# Reading the interface of a minibinder against Activator of basal transcription 1

The surface this binder covers on Activator of basal transcription 1, from Endopterygota, is a strand with exposed backbone, flanked by helices that offer basic and hydrophobic side chains. The 71-residue minibinder lies across it with its second and third helices.

Target sequence: MTQENNELTDVEPIVTNQGSKRPPKRGIIYLSTIPPYMNVSKIREVFGEYGQLGRVYLQLADPESTLEKKKKRNIAKKFTEGWVEFERKSIAKKVAGLLNNTQVNNRKKSKQYDYIWNIKYLSNFKWTHLHERLAYEKAARRQKLRAEIQLAKKRLTSSQQT

Starting binder: NSELERLRIAFLNAAKYNLLSDDEFLIMYKQLQDAIQEAIMETGSEEEIDRLFDQMEYMQLVYEKAMERNQ

Folding the sequences together gives this model.
């Protein structure tokens, strides 16, 4: 019962080479298409082979077909685009150059056989810029909607003058 | 706020206890992603924004693990 090994105290060598690990600045790649049958875990597997990853974000497609089809099973399960952060920007640059315009899967029977990676390295882009982009786009849609409503009100008022 | 927390708890329970069909679970996941995006838009704190993005990825991984078990 007390076969508690002292292996925990053997960690002194793994104390970790504290002299070598500070990664440089992070880099982000943008995937303008996401192949079918992809998810965050598989994206991490593919790109994690090249280096340590930070955050991954995949944007879900809108379930717009519910308006047309009245079927819940037609909810989109696919992603439209994505961002992958690397701990080292040099690796992000290399990955984008290496994989862009290459086959996702070269096996002829794969459901991804006809798909090609579309990858860009985003220079001078940080993960915080992603949230600002999302916020800006949402605000812009709300302002555009308000402007369309005001225009419709003007049109209605003008048509009632005579 | 309390609506995001309520959605988060419901989503985690649905994943943990397998409460929803695949289609229903996808809808709940999309609702949660949208709610987190809304919270990100409304906060003024970079630290909270970072925390919300971490929560976003965690929810994506929870969804994926739950879907793997439901096959």
């Amino acid at each position: 019962m007390t076969q508690e090994n002292n292996e925990l105290t053997d960690v002194e060598p793994i104390v970790t080479n504290q002299g070598s690990k500070r990664p440089p600045k992070r880099g982000i790649i943008y995937l303008s298409t996401i192949p079918p049958y992809m998810n965050v875990s598989k994206i991490r597997e593919v790109f994690g082979e090249y280096g340590q990853l930070g955050r991954v974000y995949l944007q879900l497609a809108d379930p717009e077909s519910t308006l047309e089809k009245k079927k819940k099973r037609n909810i989109a399960k696919k992603f439209t685009e994505g961002w992958v952060e690397f701990e080292r920007k040099s690796i992000a640059k290399k990955v984008a150059g290496l994989l862009n315009n290459t086959q996702v899967n070269n096996r002829k029977k794969s459901k991804q056989y006809d798909y090609i990676w579309n990858i860009k390295y985003l220079s001078n882009f940080k993960w915080t810029h992603l949230h600002e982009r999302l916020a800006y786009e949402k605000a812009a849609r709300r302002q555009k909607l308000r402007a369309e409503i005001q225009l419709a009100k003007k049109r209605l008022t003008s048509s009632q003058q005579t | 706020n309390s609506e995001l927390e309520r959605l988060r708890i419901a989503f985690l329970n649905a994943a943990k206890y397998n409460l929803l069909s695949d289609d229903e679970f996808l809808i709940m996941y999309k609702q949660l992603q949208d709610a987190i995006q809304e919270a990100i838009m409304e906060t003024g704190s970079e630290e909270e924004i970072d925390r919300l993005f971490d929560q976003m990825e965690y929810m994506q991984l929870v969804y994926e693990k739950a879907m793997e078990r439901n096959q």

Every structure here is computed, and every effect on binding is a judgment of the modelled interface rather than a measurement. Each mutant is made from, and compared with, the best binder so far, called the baseline.

## 1. E57A

Would E57A hurt the binder's grip on the target?

Prediction: Yes, it should weaken binding. Binder E57, on helix 3, forms a salt bridge with target R44 and hydrogen-bonds to the backbone of target V56. Alanine can do neither, which may explain why the mutant has no reliable pose.

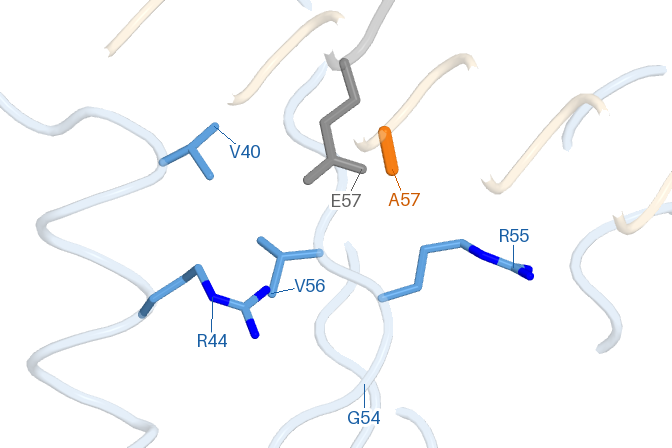
E57A near target V40, R44 and V56, with the old side chain gray, the new one orange and target residues blue. Each close-up shows one of several predicted models, with close polar atoms joined by dashes; the text goes by what most predictions agree on, which may be fewer bonds.

## 2. D50E

Should D50E bind worse than the baseline?

Prediction: No, it should bind far better. On helix 3, aspartate only grazes target R55 and T128, whereas glutamate rests against both, plausibly thanks to its longer reach. Binder F53 loses contact with target H131. D50E joins the baseline.

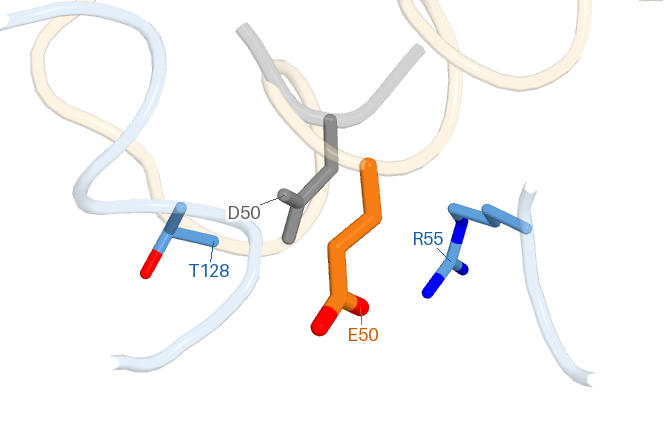
D50E beside target R55 and T128.

## 3. Q60L

Is binding increased, decreased or unchanged by Q60L?

Prediction: Greatly decreased. Binder Q60, on helix 3, touches target V40 and hydrogen-bonds to the backbone of target L58. Leucine gives no dependable pose, perhaps because it crowds that polar backbone without offering it a partner.

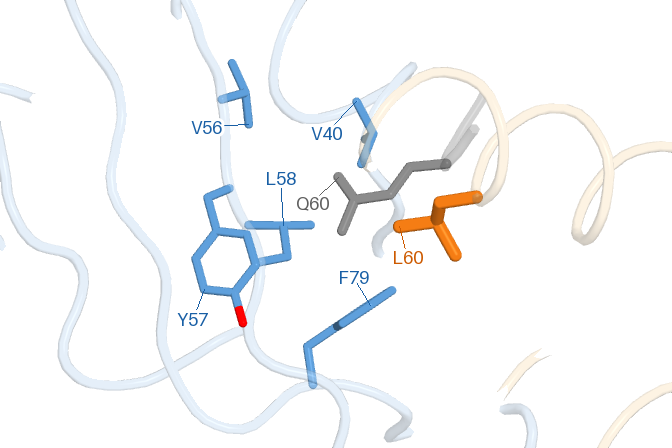
Q60L with target V40, Y57, L58 and F79.

## 4. E64S

Compared with the baseline, does E64S improve binding?

Prediction: No, modelled binding declines sharply. Binder E64, on helix 3, lies against target N39 and V40, hydrogen-bonding to the V40 and S41 backbone and the S41 side chain. Carboxylates suit the free amide groups at the start of a helix. Serine is probably too short to reach them, and the mutant's placement is uncertain.

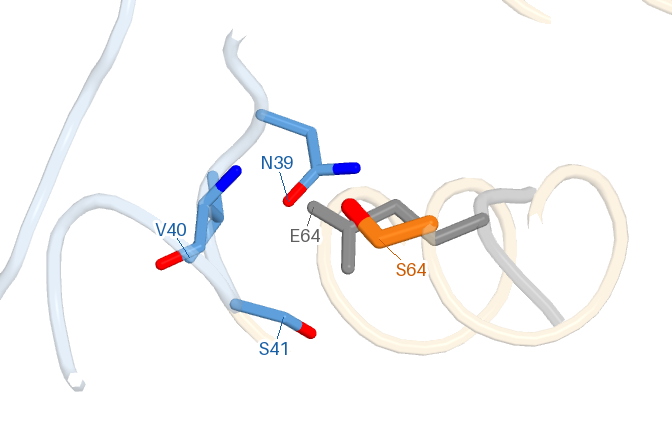
E64S beside target N39, V40 and S41.

## 5. E38F+F53L

Would E38F+F53L loosen the binder's hold?

Prediction: Yes, binding should be much weaker. Binder E38, on helix 2, forms a salt bridge with target K138, while F53, on helix 3, nestles against target W127, L130 and L134. The mutant gives up that charge pair and that ring, and finds no convincing pose. Either mutation could be responsible.

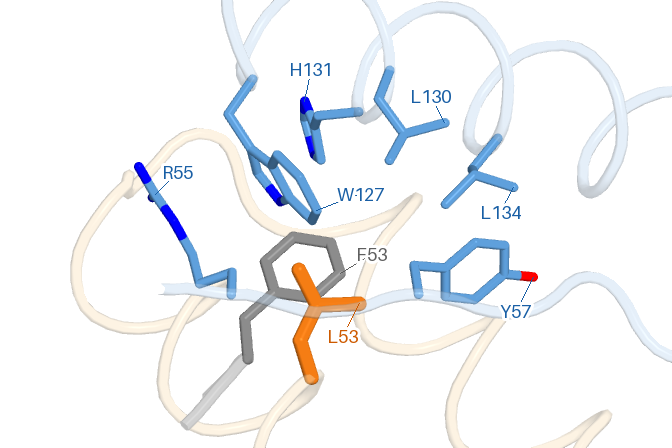
F53L among target Y57, W127, L130 and L134.

## 6. I49F+Q60N

Is I49F+Q60N expected to bind worse than the baseline?

Prediction: Yes, far worse. On helix 3, I49 contacts target T128 and H131, and Q60 reaches the backbone of target L58. Phenylalanine may be too bulky, or asparagine too short, but the mutant cannot be placed reliably and the effects cannot be separated.

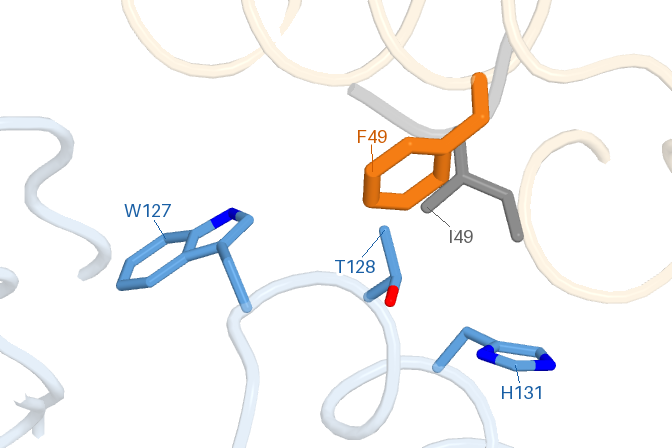
I49F, laid onto the earlier design's pose, near target W127, T128 and H131.

## 7. D54S

Does D54S raise binding, lower it or leave it unchanged?

Prediction: It should lower it greatly. Binder D54, on helix 3, forms a salt bridge with target R55. Neutral serine leaves no trustworthy pose, suggesting that this charge pair helps anchor the helix on the target's strand.

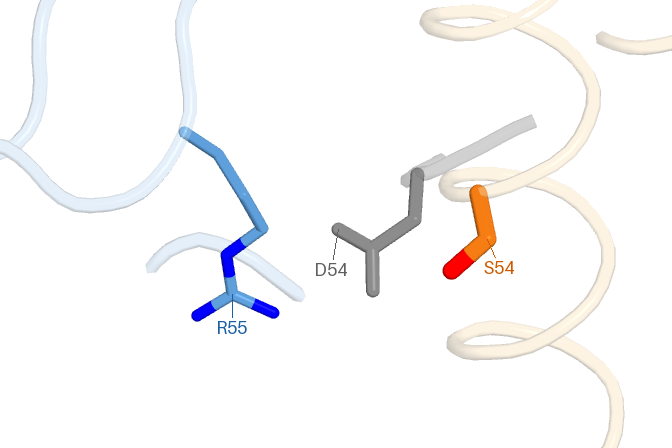
D54S beside target R55.

## 8. Q37Y+E57Q

Does Q37Y+E57Q bind better than the baseline?

Prediction: No, computed binding falls steeply. Binder Q37, on helix 2, hydrogen-bonds to target Y57 and Q59, and binder E57 pairs with target R44. Tyrosine adds bulk at one site and glutamine removes charge at the other. Either could explain why no clear pose emerges.

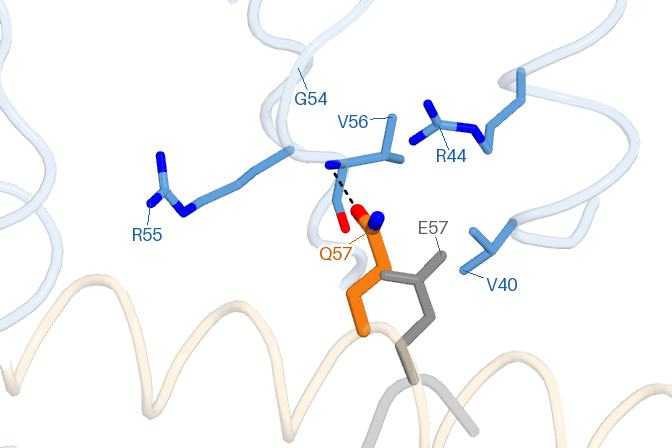
E57Q near target V40, R44 and V56.

## 9. E50Q

Would E50Q weaken the binder's grip?

Prediction: Yes, it is expected to. Glutamine lies against target R55 and T128 just as glutamate does, so the contacts do not explain the decline. The baseline keeps E50.

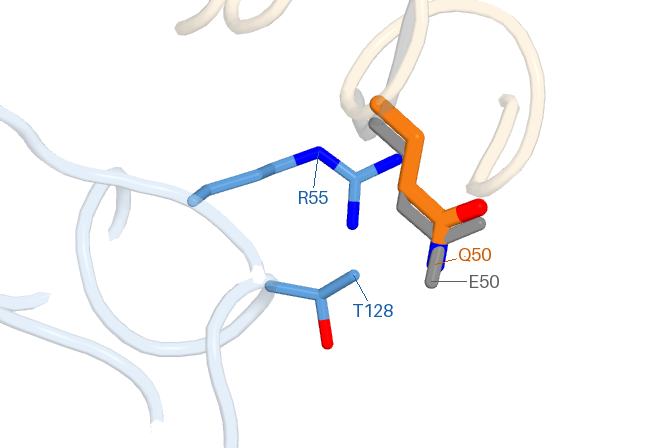
E50Q with target R55 and T128.

## 10. Q33Y

Should Q33Y bind less well than the baseline?

Prediction: No, it should bind far better. Binder Q33, on helix 2, touches target Y57 and L60 and hydrogen-bonds to Q59. Tyrosine keeps the L60 contact and hydrogen-bonds to target Y57 and the backbone of L58 and L60. Its rigid ring probably delivers the hydroxyl to the strand's edge. Binder Q60 gives up its own bond to target L58. Q33Y joins the baseline.

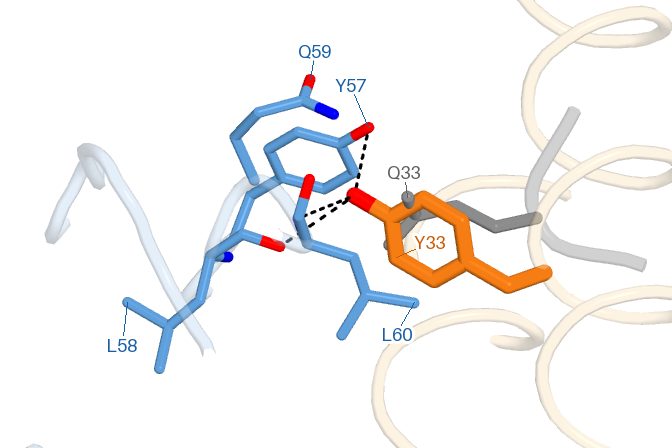
Q33Y along target Y57, L58, Q59 and L60.

## 11. F53Y

Is binding increased, decreased or unchanged with F53Y?

Prediction: Greatly decreased. Binder F53 sits among target Y57, W127, L130, H131 and L134. The mutant adopts a different pose, with Y53 against target V40 and F79 and hydrogen-bonded to the L58 backbone. The original, largely hydrophobic pocket seems unable to accommodate a hydroxyl.

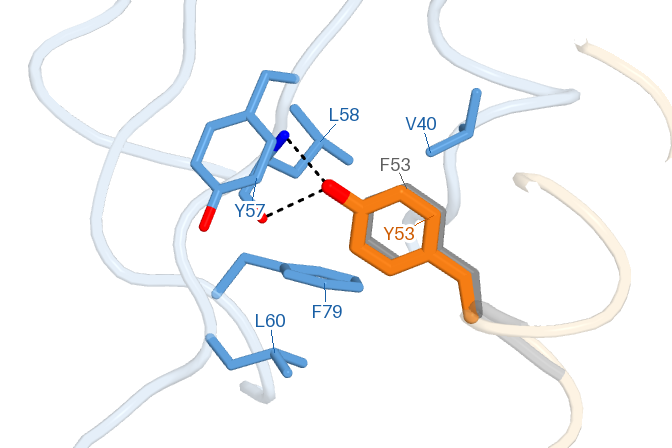
F53Y, with the old binder laid onto the new pose, near target V40, L58 and F79.

## 12. E57T

Does E57T improve on the baseline's binding?

Prediction: No, binding should decline. Threonine keeps the hydrogen bond to the backbone of target V56 but loses the R44 salt bridge and the packing against V40 and V56. New contacts elsewhere, including binder L61 against target R44, do not compensate. As with alanine, glutamate's length and charge appear to be missed.

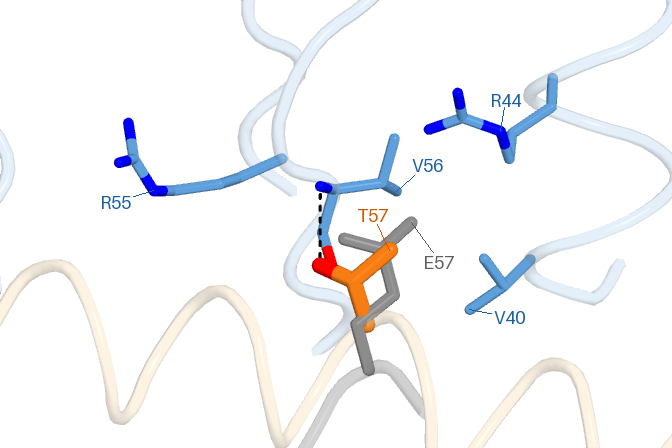
E57T near target V40, R44, R55 and V56.

## 13. I40L

Would I40L hurt binding?

Prediction: Yes, it should weaken it. On helix 2, both isomers touch target H131 and hydrogen-bond to it through their own backbone. Farther off, binder Y33 trades its bond to target L58 for one to Q59, binder Q37 loses Q59, and binder F53 gains target R55. The altered branching may nudge the helix, though the local contacts show no cause.

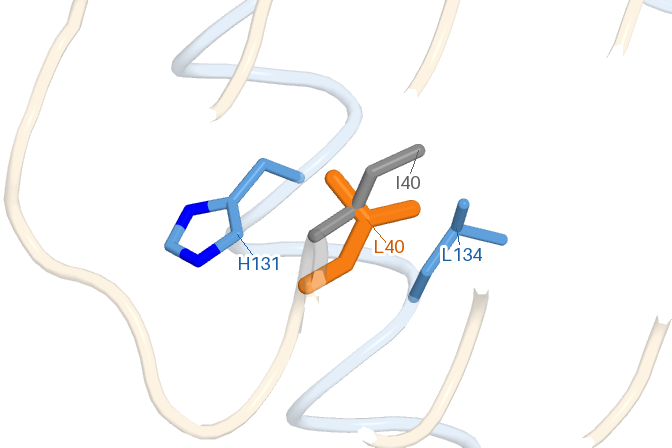
I40L beside target H131 and L134.

## 14. Y33I+I40V

Should Y33I+I40V bind worse than the baseline?

Prediction: No, about the same. Binder I33 still touches target L60 but lacks tyrosine's hydrogen bonds. Binder V40 loses the backbone bond to target H131 while lying against H131 and L134. Binder Q37 leaves target Q59, and it and binder D34 now bond to target K138, possibly offsetting the losses. Neither mutation is kept.

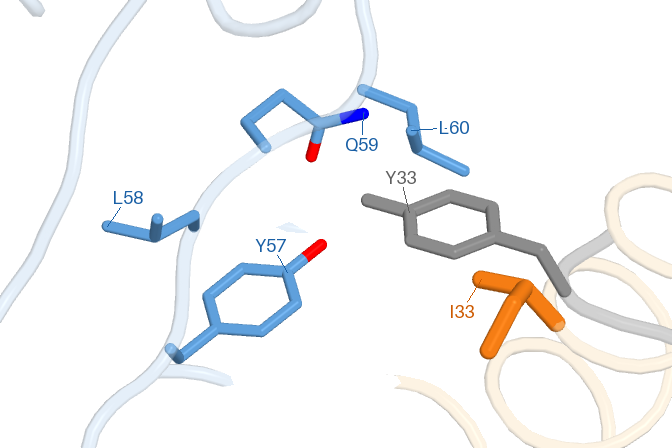
Y33I along target Y57, L58, Q59 and L60.

## 15. E50K

Does E50K increase binding, decrease it or leave it unchanged?

Prediction: Essentially unchanged. Lysine still lies against target R55 and adds a hydrogen bond to it from its own backbone, while binder Y33 loses its bond to target L58. Tolerance of the reversed charge argues against simple attraction to R55 as glutamate's advantage. E50 stays.

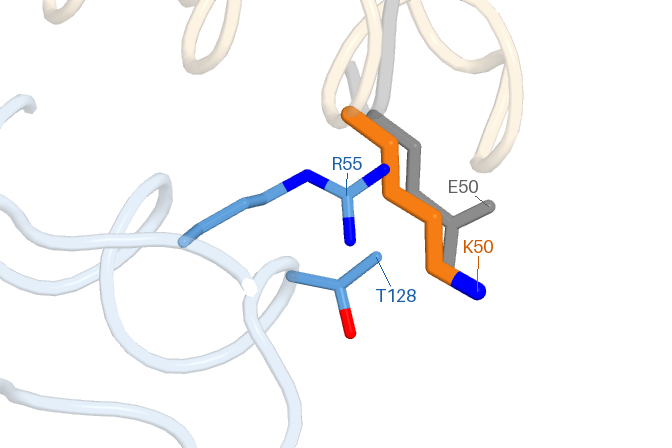
E50K beside target R55 and T128.

## 16. L26E+Q60S

Compared with the baseline, does L26E+Q60S improve binding?

Prediction: Yes, modelled binding improves. Binder L26, on helix 2, has no lasting target contact, whereas E26 forms a salt bridge with target K78. Binder S60 touches target V40, as glutamine does. Binder F53 gains target R55, and binder Y29 loses target L60.

The salt bridge is a plausible contributor, and glutamine may be dispensable now that binder Y33 bonds to the strand, but neither mutation is tested alone. Both join the baseline.

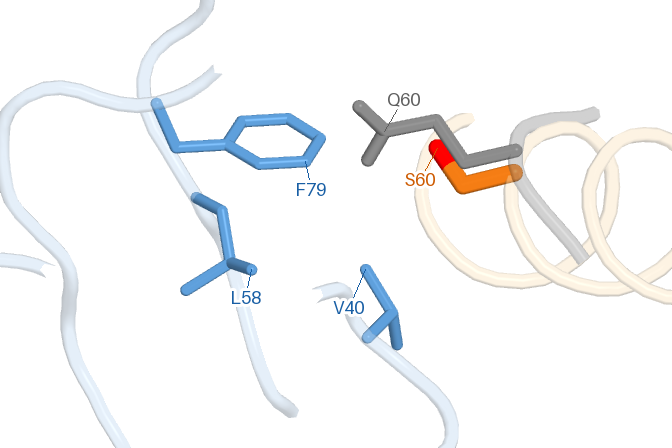
Q60S near target V40, L58 and F79.

## 17. K30I+Y33H

Would K30I+Y33H loosen the binder's grip?

Prediction: No, binding should hold steady. On helix 2, I30 keeps lysine's contact with target L60 and adds P63. Binder H33 rests against target Y57 and L60, retaining only the L58 backbone among tyrosine's hydrogen-bond partners. Added packing may balance the lost bonds, though contacts also shift elsewhere. The baseline stays.

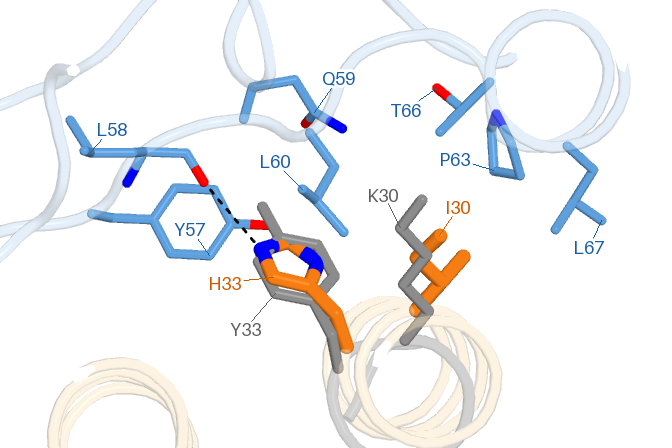
K30I+Y33H near target Y57, L58, L60 and P63.

## 18. F53D+L61M

Is F53D+L61M expected to bind worse than the baseline?

Prediction: Yes, far worse. On helix 3, F53 contacts target R55, Y57, W127 and L130, and L61 contacts target V40 and S41. The mutant has no reliable pose. A carboxylate in a largely hydrophobic pocket is the likelier cause, although L61M may contribute.

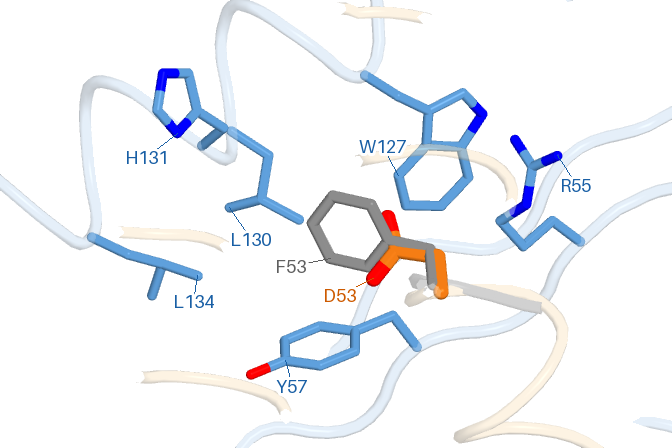
F53D, laid onto the earlier design's pose, among target R55, Y57, W127 and L130.

## What this target wants from a binder

The best design is L26E+Q33Y+D50E+Q60S. Its interface is modelled with confidence, and it is predicted to bind far better than the starting binder.

Final binder: NSELERLRIAFLNAAKYNLLSDDEFEIMYKQLYDAIQEAIMETGSEEEIERLFDQMEYMSLVYEKAMERNQ

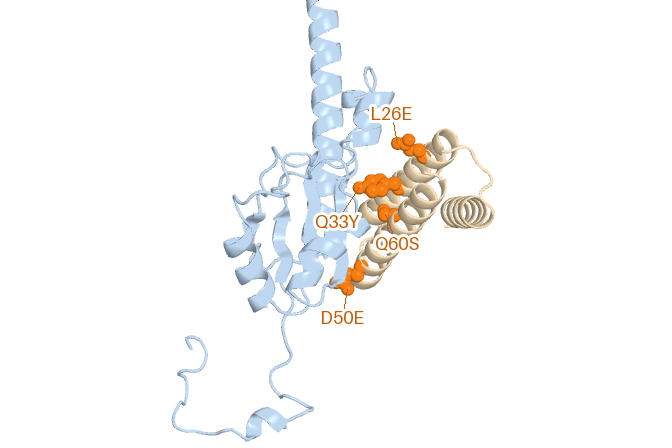
The final complex, with the target pale blue, the binder pale orange and side chains that differ from the start as orange spheres.

On helix 3, the predictions favor phenylalanine at 53, against target W127 and L130, supported by acidic side chains: D54 for target R55, E57 for target R44 and the V56 backbone, and E64 for the helix start at target V40 and S41. At binder position 50, glutamate beats aspartate and glutamine, though lysine does about as well.

On helix 2, they favor tyrosine at 33 to hydrogen-bond to the target's strand, with isoleucine and histidine holding level in double mutants. Isoleucine is preferred to leucine at 40. Binder E26, facing target K78, is favored together with a small polar S60. Binder Q37, E38 and I49 seem worth keeping, although the evidence comes only from double mutants.

The predictions argue against shortening and neutralizing the acids at binder positions 54, 57 and 64, adding a hydroxyl or charge at 53, and placing leucine at 60, where it faces the target's polar backbone.